Remodelling a minibinder against a bacterial A/B barrel domain

The surface covered by the binder lay where the helices of a bacterial stress-response A/B barrel domain-containing protein meet the edge of its β-sheet. It was a largely hydrophobic groove, with a lysine on the helical rim and a pair of aspartates on the strand side. The binder was a helical miniprotein of 78 residues.

Target sequence: MASPLWQGADMLHHVVLLRFTAATTPSDIAEISQRFAALPARIAGIQSFAGGPDCSPEGLQQGFTHGWLLSFADAAARDGYLHHPAHLDFVSFLKPFVDDVLVSDFHAS

Starting binder sequence: MSLLEFIRIFNEELSRARSREDRRRLKRLAMRLAERLEGEEGERMRREFERIFSRDEPTEADLEEFRGDVIYELLKKI

The two are predicted to dock like this:
């Protein structure tokens, strides 16, 4: 959809930060990252996908060492993603490795 | 109390739990969450609470299993 120049599109951005358990290894995280990154090919409606380890120098990460940013055309697309079987399979795999999450959704303005 | 508020408190308290009374207190915290949570999430959490804590004394394994169920509900949202 075309929008006013300064307001841009009605894209919905979905920010995910994860804090892993102490027992989670770098190899576990590599597999988690690969499985997460495989979702765009399996789930329609993911407009963009990026993720990786935190690299900020400020020291304000509060143990959240990894982040991902997804975008969707709207809330319906995001909701379809959240309920998609491939997403639910991924979170089932992820469950034993995570001790905290931070999710923030916002529209680009 | 939200799932997110619960998991942060529960994780911290579980890491420090040493005694039977610590485990009983954590069970009571889990019960409060299960009783107050609404909708399908609440129904699932109440069922899991009853299943996990069906014995006399809560064990560390019981508490870890309930923690995992709460984490799973949060992860469905990522």
């Amino acid at each position: 959809m075309a929008s006013p120049l300064w307001q841009g599109a009605d894209m919905l951005h979905h920010v995910v930060l994860l804090r892993f358990t102490a027992a989670t290894t770098p190899s576990d995280i590599a597999e988690i990252s690969q499985r997460f990154a495989a979702l765009p090919a399996r789930i329609a409606g993911i407009q963009s996908f990026a993720g990786g380890p935190d690299c900020s120098p400020e020291g304000l990460q509060q143990g959240f060492t990894h982040g991902w940013l997804l975008s969707f055309a709207d809330a319906a697309a995001r909701d379809g993603y959240l309920h998609h079987p491939a997403h639910l399979d991924f979170v089932s795999f992820l469950k034993p490795f995570v001790d905290d999450v931070l999710v923030s959704d916002f529209h680009a303005s | 109390m939200s799932l997110l508020e619960f998991i942060r408190i529960f994780n911290e308290e579980l890491s420090r739990a040493r005694s039977r009374e610590d485990r009983r207190r954590l069970k009571r915290l889990a019960m409060r969450l299960a009783e107050r949570l609404e909708g399908e999430e609440g129904e699932r959490m109440r069922r899991e609470f009853e299943r996990i804590f069906s014995r006399d004394e809560p064990t560390e394994a019981d508490l870890e299993e309930f923690r995992g169920d709460v984490i799973y509900e949060l992860l469905k949202k990522i």

All structures and binding outcomes here are computer predictions, and none was measured.

At the start, the binder's fourth helix placed Ile71, Tyr72 and Leu75 along the groove. Its terminal Ile78 rested against target Val16 and Val91 and made backbone hydrogen bonds to target His14 and Tyr81. From the first helix, binder Arg8 and Asn11 reached target Asp100 and Asp99, respectively. Each round was judged against the incumbent, the best design up to that point.

The first round tried R8N, which was predicted to reduce affinity. Binder Arg8 had lain against target Asp100 and formed a salt bridge with it, whereas the short, neutral asparagine only grazed it. Losing the charge pair was the likely cost.

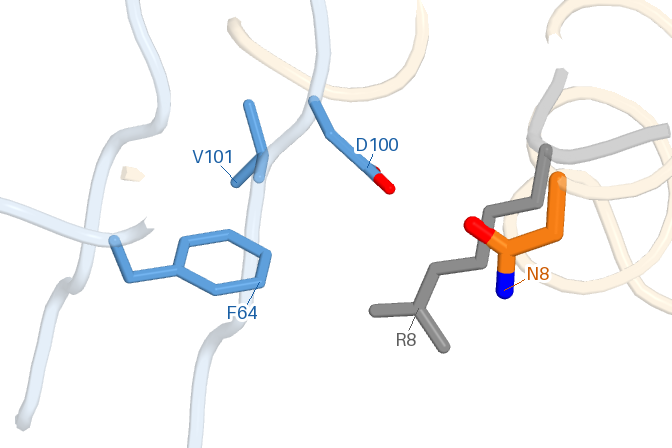
R8N near target Asp100, Val101 and Phe64, with the old side chain gray, the new one orange and target residues blue. These views use one predicted model apiece and draw its polar contacts as dashes; a bond that most other predictions lack is treated as absent in the text.

With I78L at the binder's C-terminus, the model gave a far looser binder. The backbone hydrogen bonds survived, and leucine still met target Val16, but it left Val91 for Phe36 and Phe90. As the two side chains are isomers, this pocket seemed sensitive to shape as well as hydrophobicity.

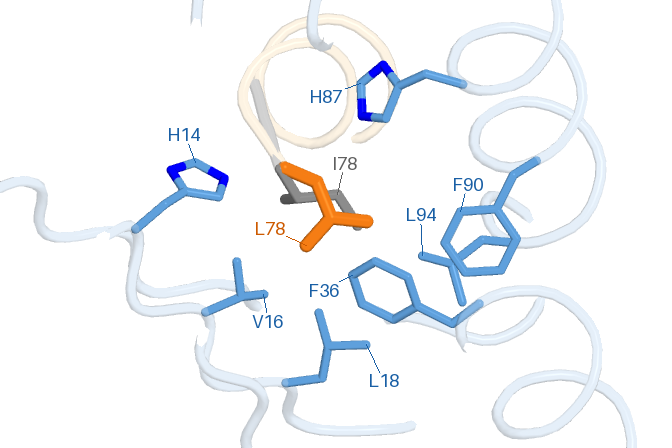
I78L among target His14, Val16, Leu18, Phe36, His87, Phe90 and Leu94.

Against the incumbent, K76D in the fourth helix was predicted to bind far worse. Binder Lys76 had only brushed target Leu82, His87, Leu88 and Val91, yet the variant could not be placed reliably on the target. A short carboxylate may be poorly tolerated beside this mostly nonpolar patch, and aspartate also favors helices less than lysine does.

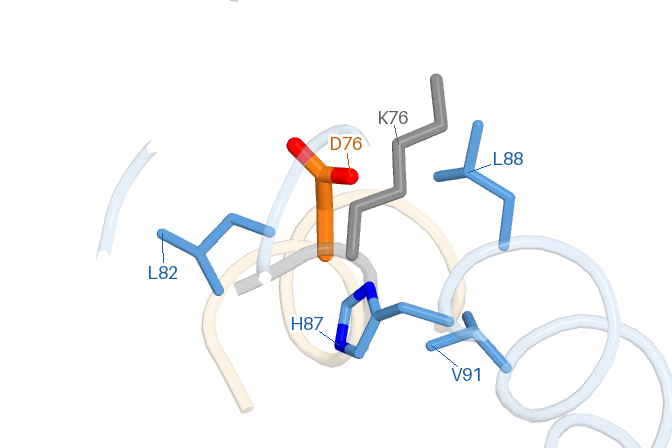
K76D beside target Leu82, His87, Leu88 and Val91.

The next variant combined I7H, D69E and L75R, and its predicted binding was much poorer. No dependable complex emerged. Binder Ile7 and Asp69 had been peripheral, while Leu75 had nestled among target Val91, Leu94, Lys95, Val98 and Val101. Burying a charge there was the obvious suspect, although the three substitutions were not separated.

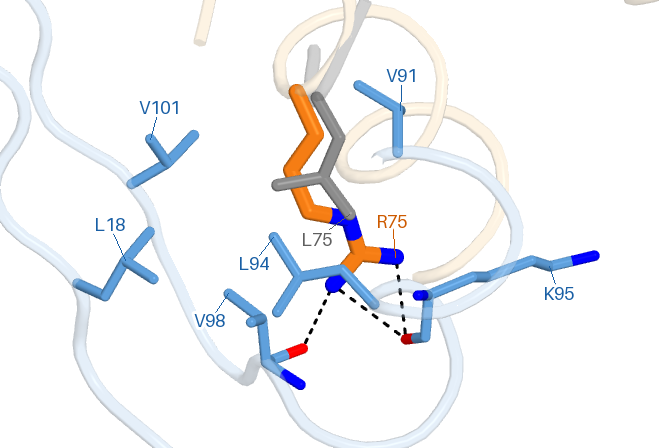
L75R among target Leu18, Val91, Leu94, Lys95, Val98 and Val101.

Computed binding dropped with R67E. Binder Arg67, in the fourth helix, had skimmed target Thr21, Val98 and Asp99, and glutamate kept no steady contact. Some contacts appeared elsewhere, but binder Asn11 lost its hydrogen bond to the Asp99 backbone and binder Leu75 left target Val91. Repulsion from the target's aspartates may have shifted the binder.

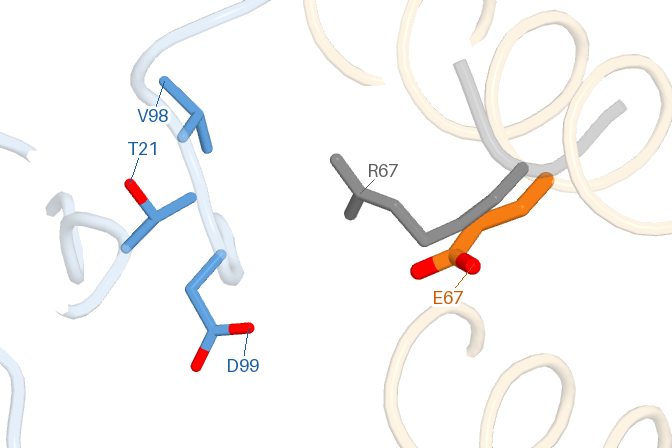
R67E near target Thr21, Val98 and Asp99.

R8Y came out as affinity-reducing in the prediction. Like asparagine, tyrosine hardly reached target Asp100, and gains elsewhere did not compensate. With small and large neutral residues both falling short, the positive charge looked important.

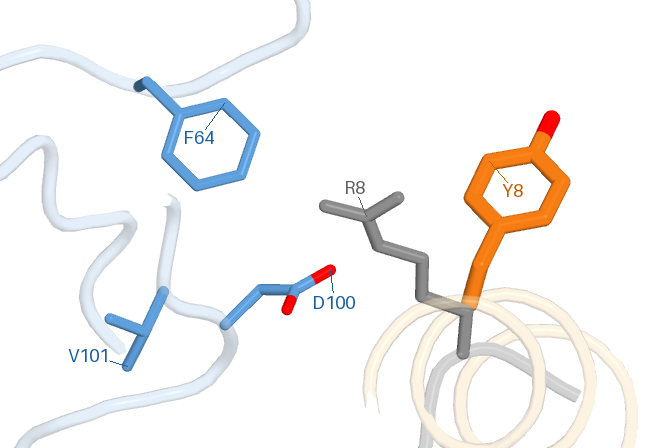
R8Y near target Asp100, Val101 and Phe64.

The substitution I7M, in the first helix, gave a binder modelled as about as tight as the incumbent. Methionine settled against target Asp99 and Asp100, which isoleucine had only grazed, while binder Ile71 lost its contact with Asp99. The changes may have cancelled, and the starting design stayed in place.

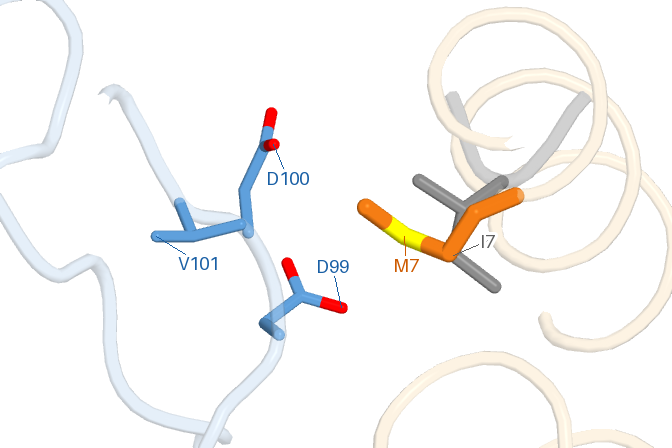
I7M beside target Asp99, Asp100 and Val101.

Relative to the incumbent, Y72A was expected to bind worse. Binder Tyr72 had spanned target Val91 and Lys95, and alanine retained only Lys95. The ring presumably covered hydrophobic rim that a methyl group could not.

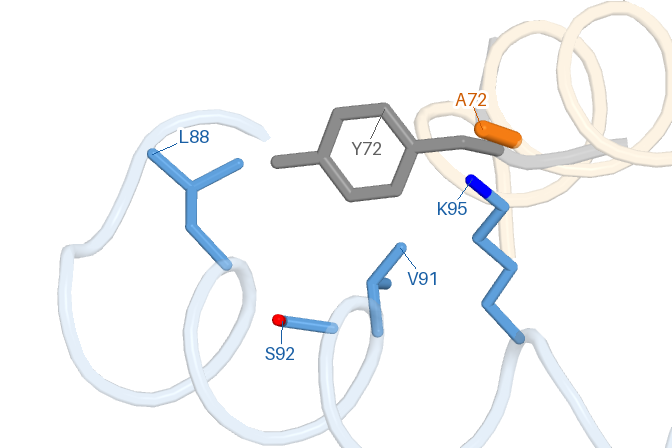
Y72A facing target Leu88, Val91, Ser92 and Lys95.

As for L37V, the prediction was that it bound better. Neither residue at this binder loop position made steady contact with the target, so any effect was probably indirect. Elsewhere, binder Asn11 gained a hydrogen bond to target Asp99, binder Arg67 gained one to the target Lys95 backbone, and binder Lys76 settled against target Leu88, while binder Ile71 left Asp99. This variant became the incumbent.

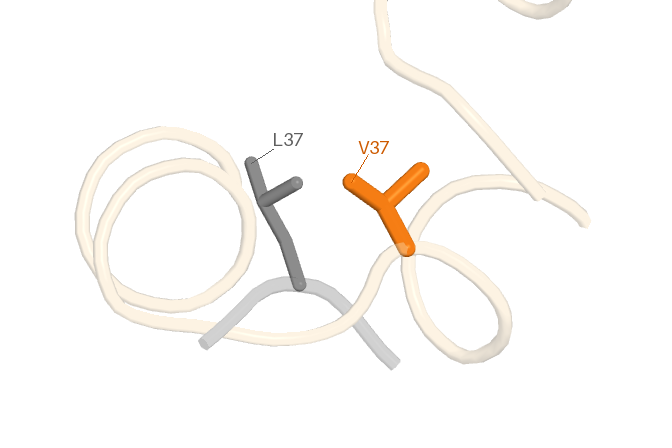
L37V, with no target residue close enough to draw.

Predicted binding fell when G68D was placed in the fourth helix. Aspartate lay against target Lys95, which glycine had scarcely reached, but formed no salt bridge, and binder Asn11 lost a hydrogen bond to target Asp99. An acid next to a lysine was apparently not enough.

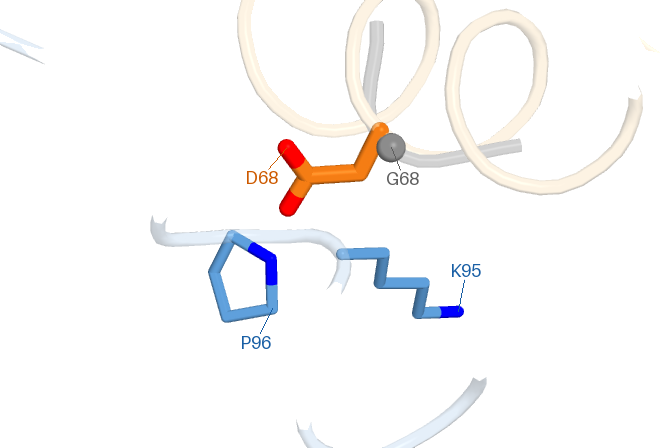
G68D beside target Lys95 and Pro96.

Together, I7M, I9A and G68Q were predicted to enhance affinity. Binder Met7 met target Asp100, while position 9 stayed off the interface. Binder Gln68 lay across both target Lys95 and Pro96, and binder Arg67 moved its hydrogen bond from the backbone of Lys95 to that of Pro96. This round could not apportion the credit, and all three substitutions joined L37V in the incumbent.

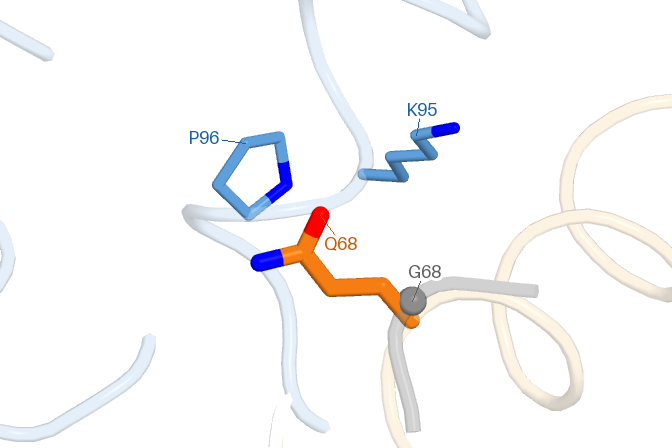
G68Q beside target Lys95 and Pro96.

Combining R8K, L75V and I78K produced a far looser binder in the model, with no reliable bound arrangement. Lysine kept the charge at binder position 8, but valine shortened the side chain in the middle of the groove, and the other lysine put a charge where Ile78 had met target Val16 and Val91. The latter two seemed likelier causes, though neither was isolated.

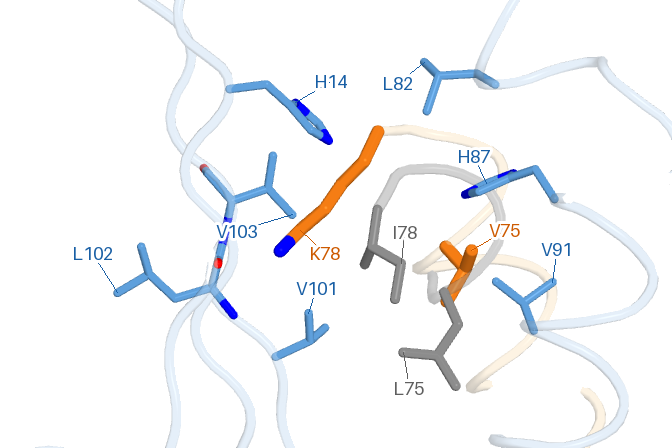
I78K and L75V laid onto the earlier design's pose, near target His14, Leu82, His87, Val91, Val101, Leu102 and Val103.

Compared with the incumbent, K76I was predicted to bind about equally well. Isoleucine rested against target Leu88 as lysine had, suggesting that an aliphatic surface sufficed without a positive charge. Binder Tyr72 left target Ser92 and binder Ile78 left target Val91, and the substitution was not kept.

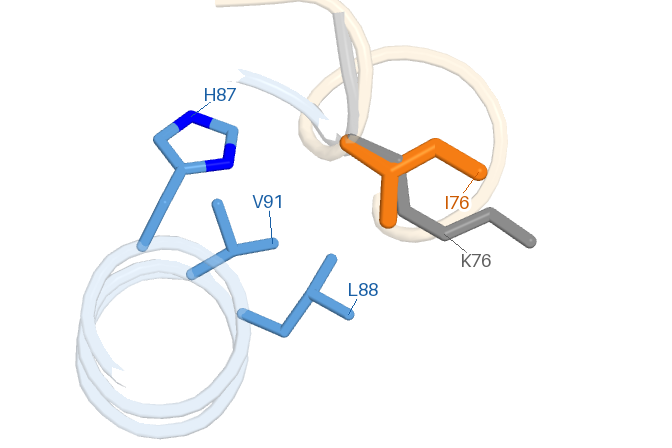
K76I beside target His87, Leu88 and Val91.

For K77Q, near the end of the fourth helix, the computed result was much weaker binding. Binder Lys77 had only skirted target His14, Leu82 and Val103. Glutamine gained a backbone hydrogen bond to His14, but binder Ile78 slipped from target Val91 to Phe90 and binder Met7 lost target Asp100. The shift recalled I78L, although K76I had shed the Val91 contact without penalty, so that loss alone was no explanation.

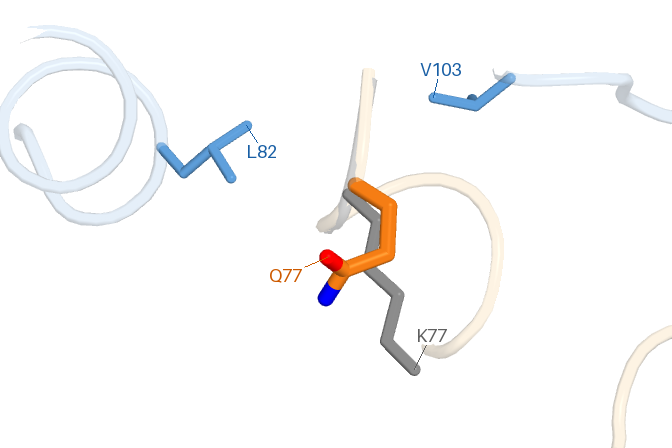
K77Q near target Leu82 and Val103.

Modelled binding rose with A17V. This binder loop position had no steady target contact before or after, and the interface showed no change to explain the gain. Valine may have steadied the binder's own fold. It was carried forward into the incumbent.

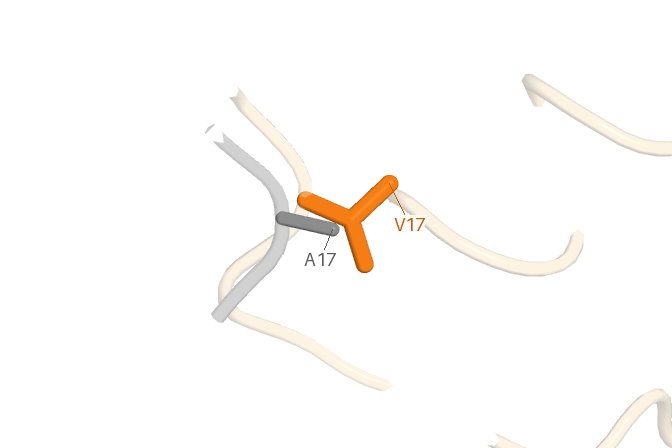
A17V, with no target residue close enough to draw.

The reversion Q68G was predicted to reduce affinity sharply. Glycine gave up the packing against target Lys95 and Pro96, and binder Arg67 lost its hydrogen bond to the Pro96 backbone. This isolated Gln68 as a real contributor in the modelled complex. Glutamine probably offered both reach and helix stability, which glycine and aspartate supply less well.

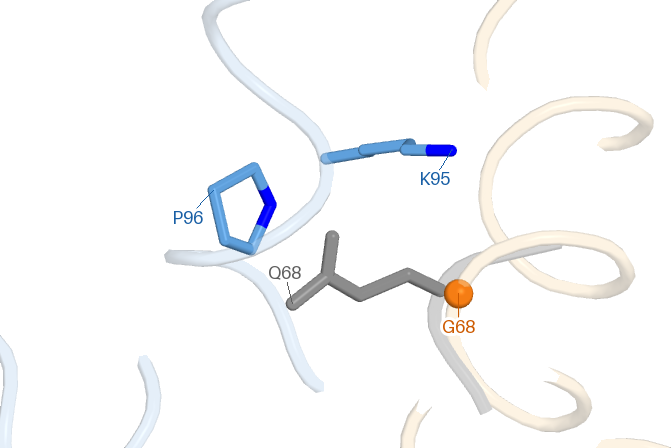
Q68G beside target Lys95 and Pro96.

M45Q, in the binder's third helix, gave a far looser binder by prediction. Neither side chain had steady contact with the target, so the contacts offered no explanation. A polar residue may have disturbed packing within the binder.

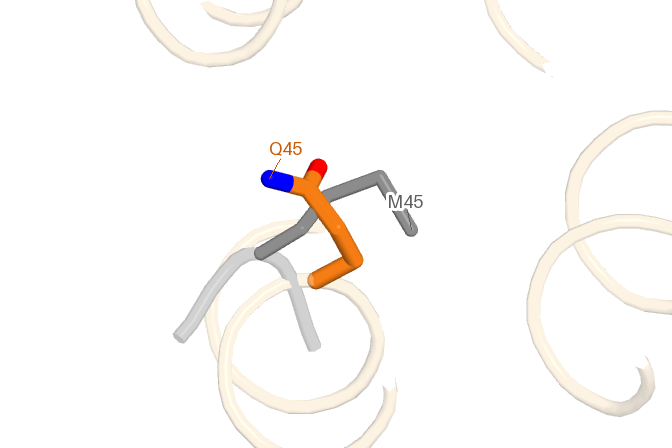
M45Q, with no target residue close enough to draw.

Set against the incumbent, K76Y was expected to bind far worse. Tyrosine still lay against target Leu88 and binder Leu74 gained target Val101, but binder Arg67 lost its hydrogen bond to the target Pro96 backbone. Since isoleucine had been tolerated, the bulky ring may have nudged the helix out of position.

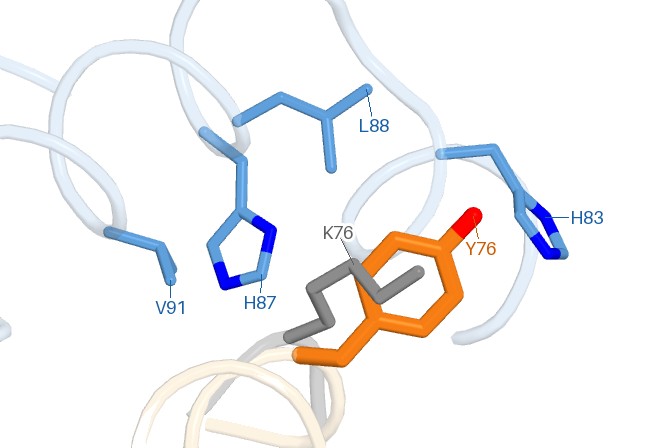
K76Y beside target His83, His87, Leu88 and Val91.

The best design overall carried I7M, I9A, A17V, L37V and G68Q. It was predicted to bind far better than the starting design, with a confidently modelled interface.

Final binder sequence: MSLLEFMRAFNEELSRVRSREDRRRLKRLAMRLAERVEGEEGERMRREFERIFSRDEPTEADLEEFRQDVIYELLKKI

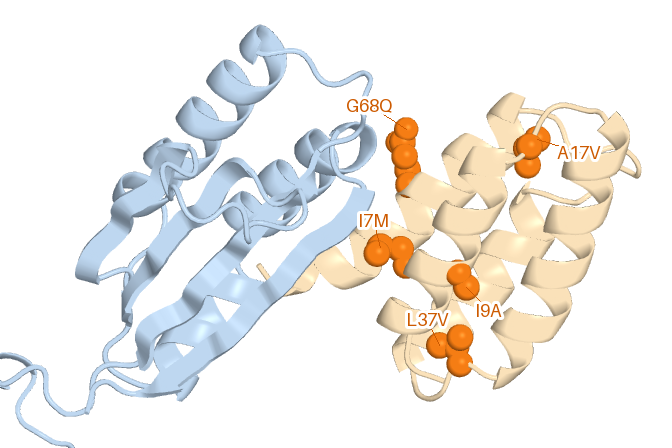
The final complex, with the target pale blue, the binder pale orange and the side chains that differ from the start as orange spheres.

For this target, the predictions favored a helix that filled the groove with well-fitted hydrophobic side chains. Binder Leu75 sat centrally among target Val91, Leu94, Lys95, Val98 and Val101, flanked by binder Ile71 and the aromatic ring of Tyr72. At binder position 78, isoleucine was preferred to leucine, with its side chain against target Val16 and its backbone bonded to target His14 and Tyr81.

Around that core, the models favored the positive charge of binder Arg8 opposite target Asp100, with binder Asn11 bonding to the target Asp99 backbone. They also favored binder Arg67 bonding to the backbone of target Pro96 and Val98, and binder Gln68 across target Lys95 and Pro96. Binder position 76 accepted lysine or isoleucine against target Leu88, and position 77 did better with lysine than glutamine.

The predictions argued against acids at binder positions 67, 68 and 76, glycine at 68, alanine at 72 and tyrosine at 76. They argued less directly against charge or lost bulk at positions 75 and 78, where such substitutions came only in combination. Away from the interface, they favored valine at binder positions 17 and 37 and keeping Met45, perhaps because these supported the fold that presented the binding helices.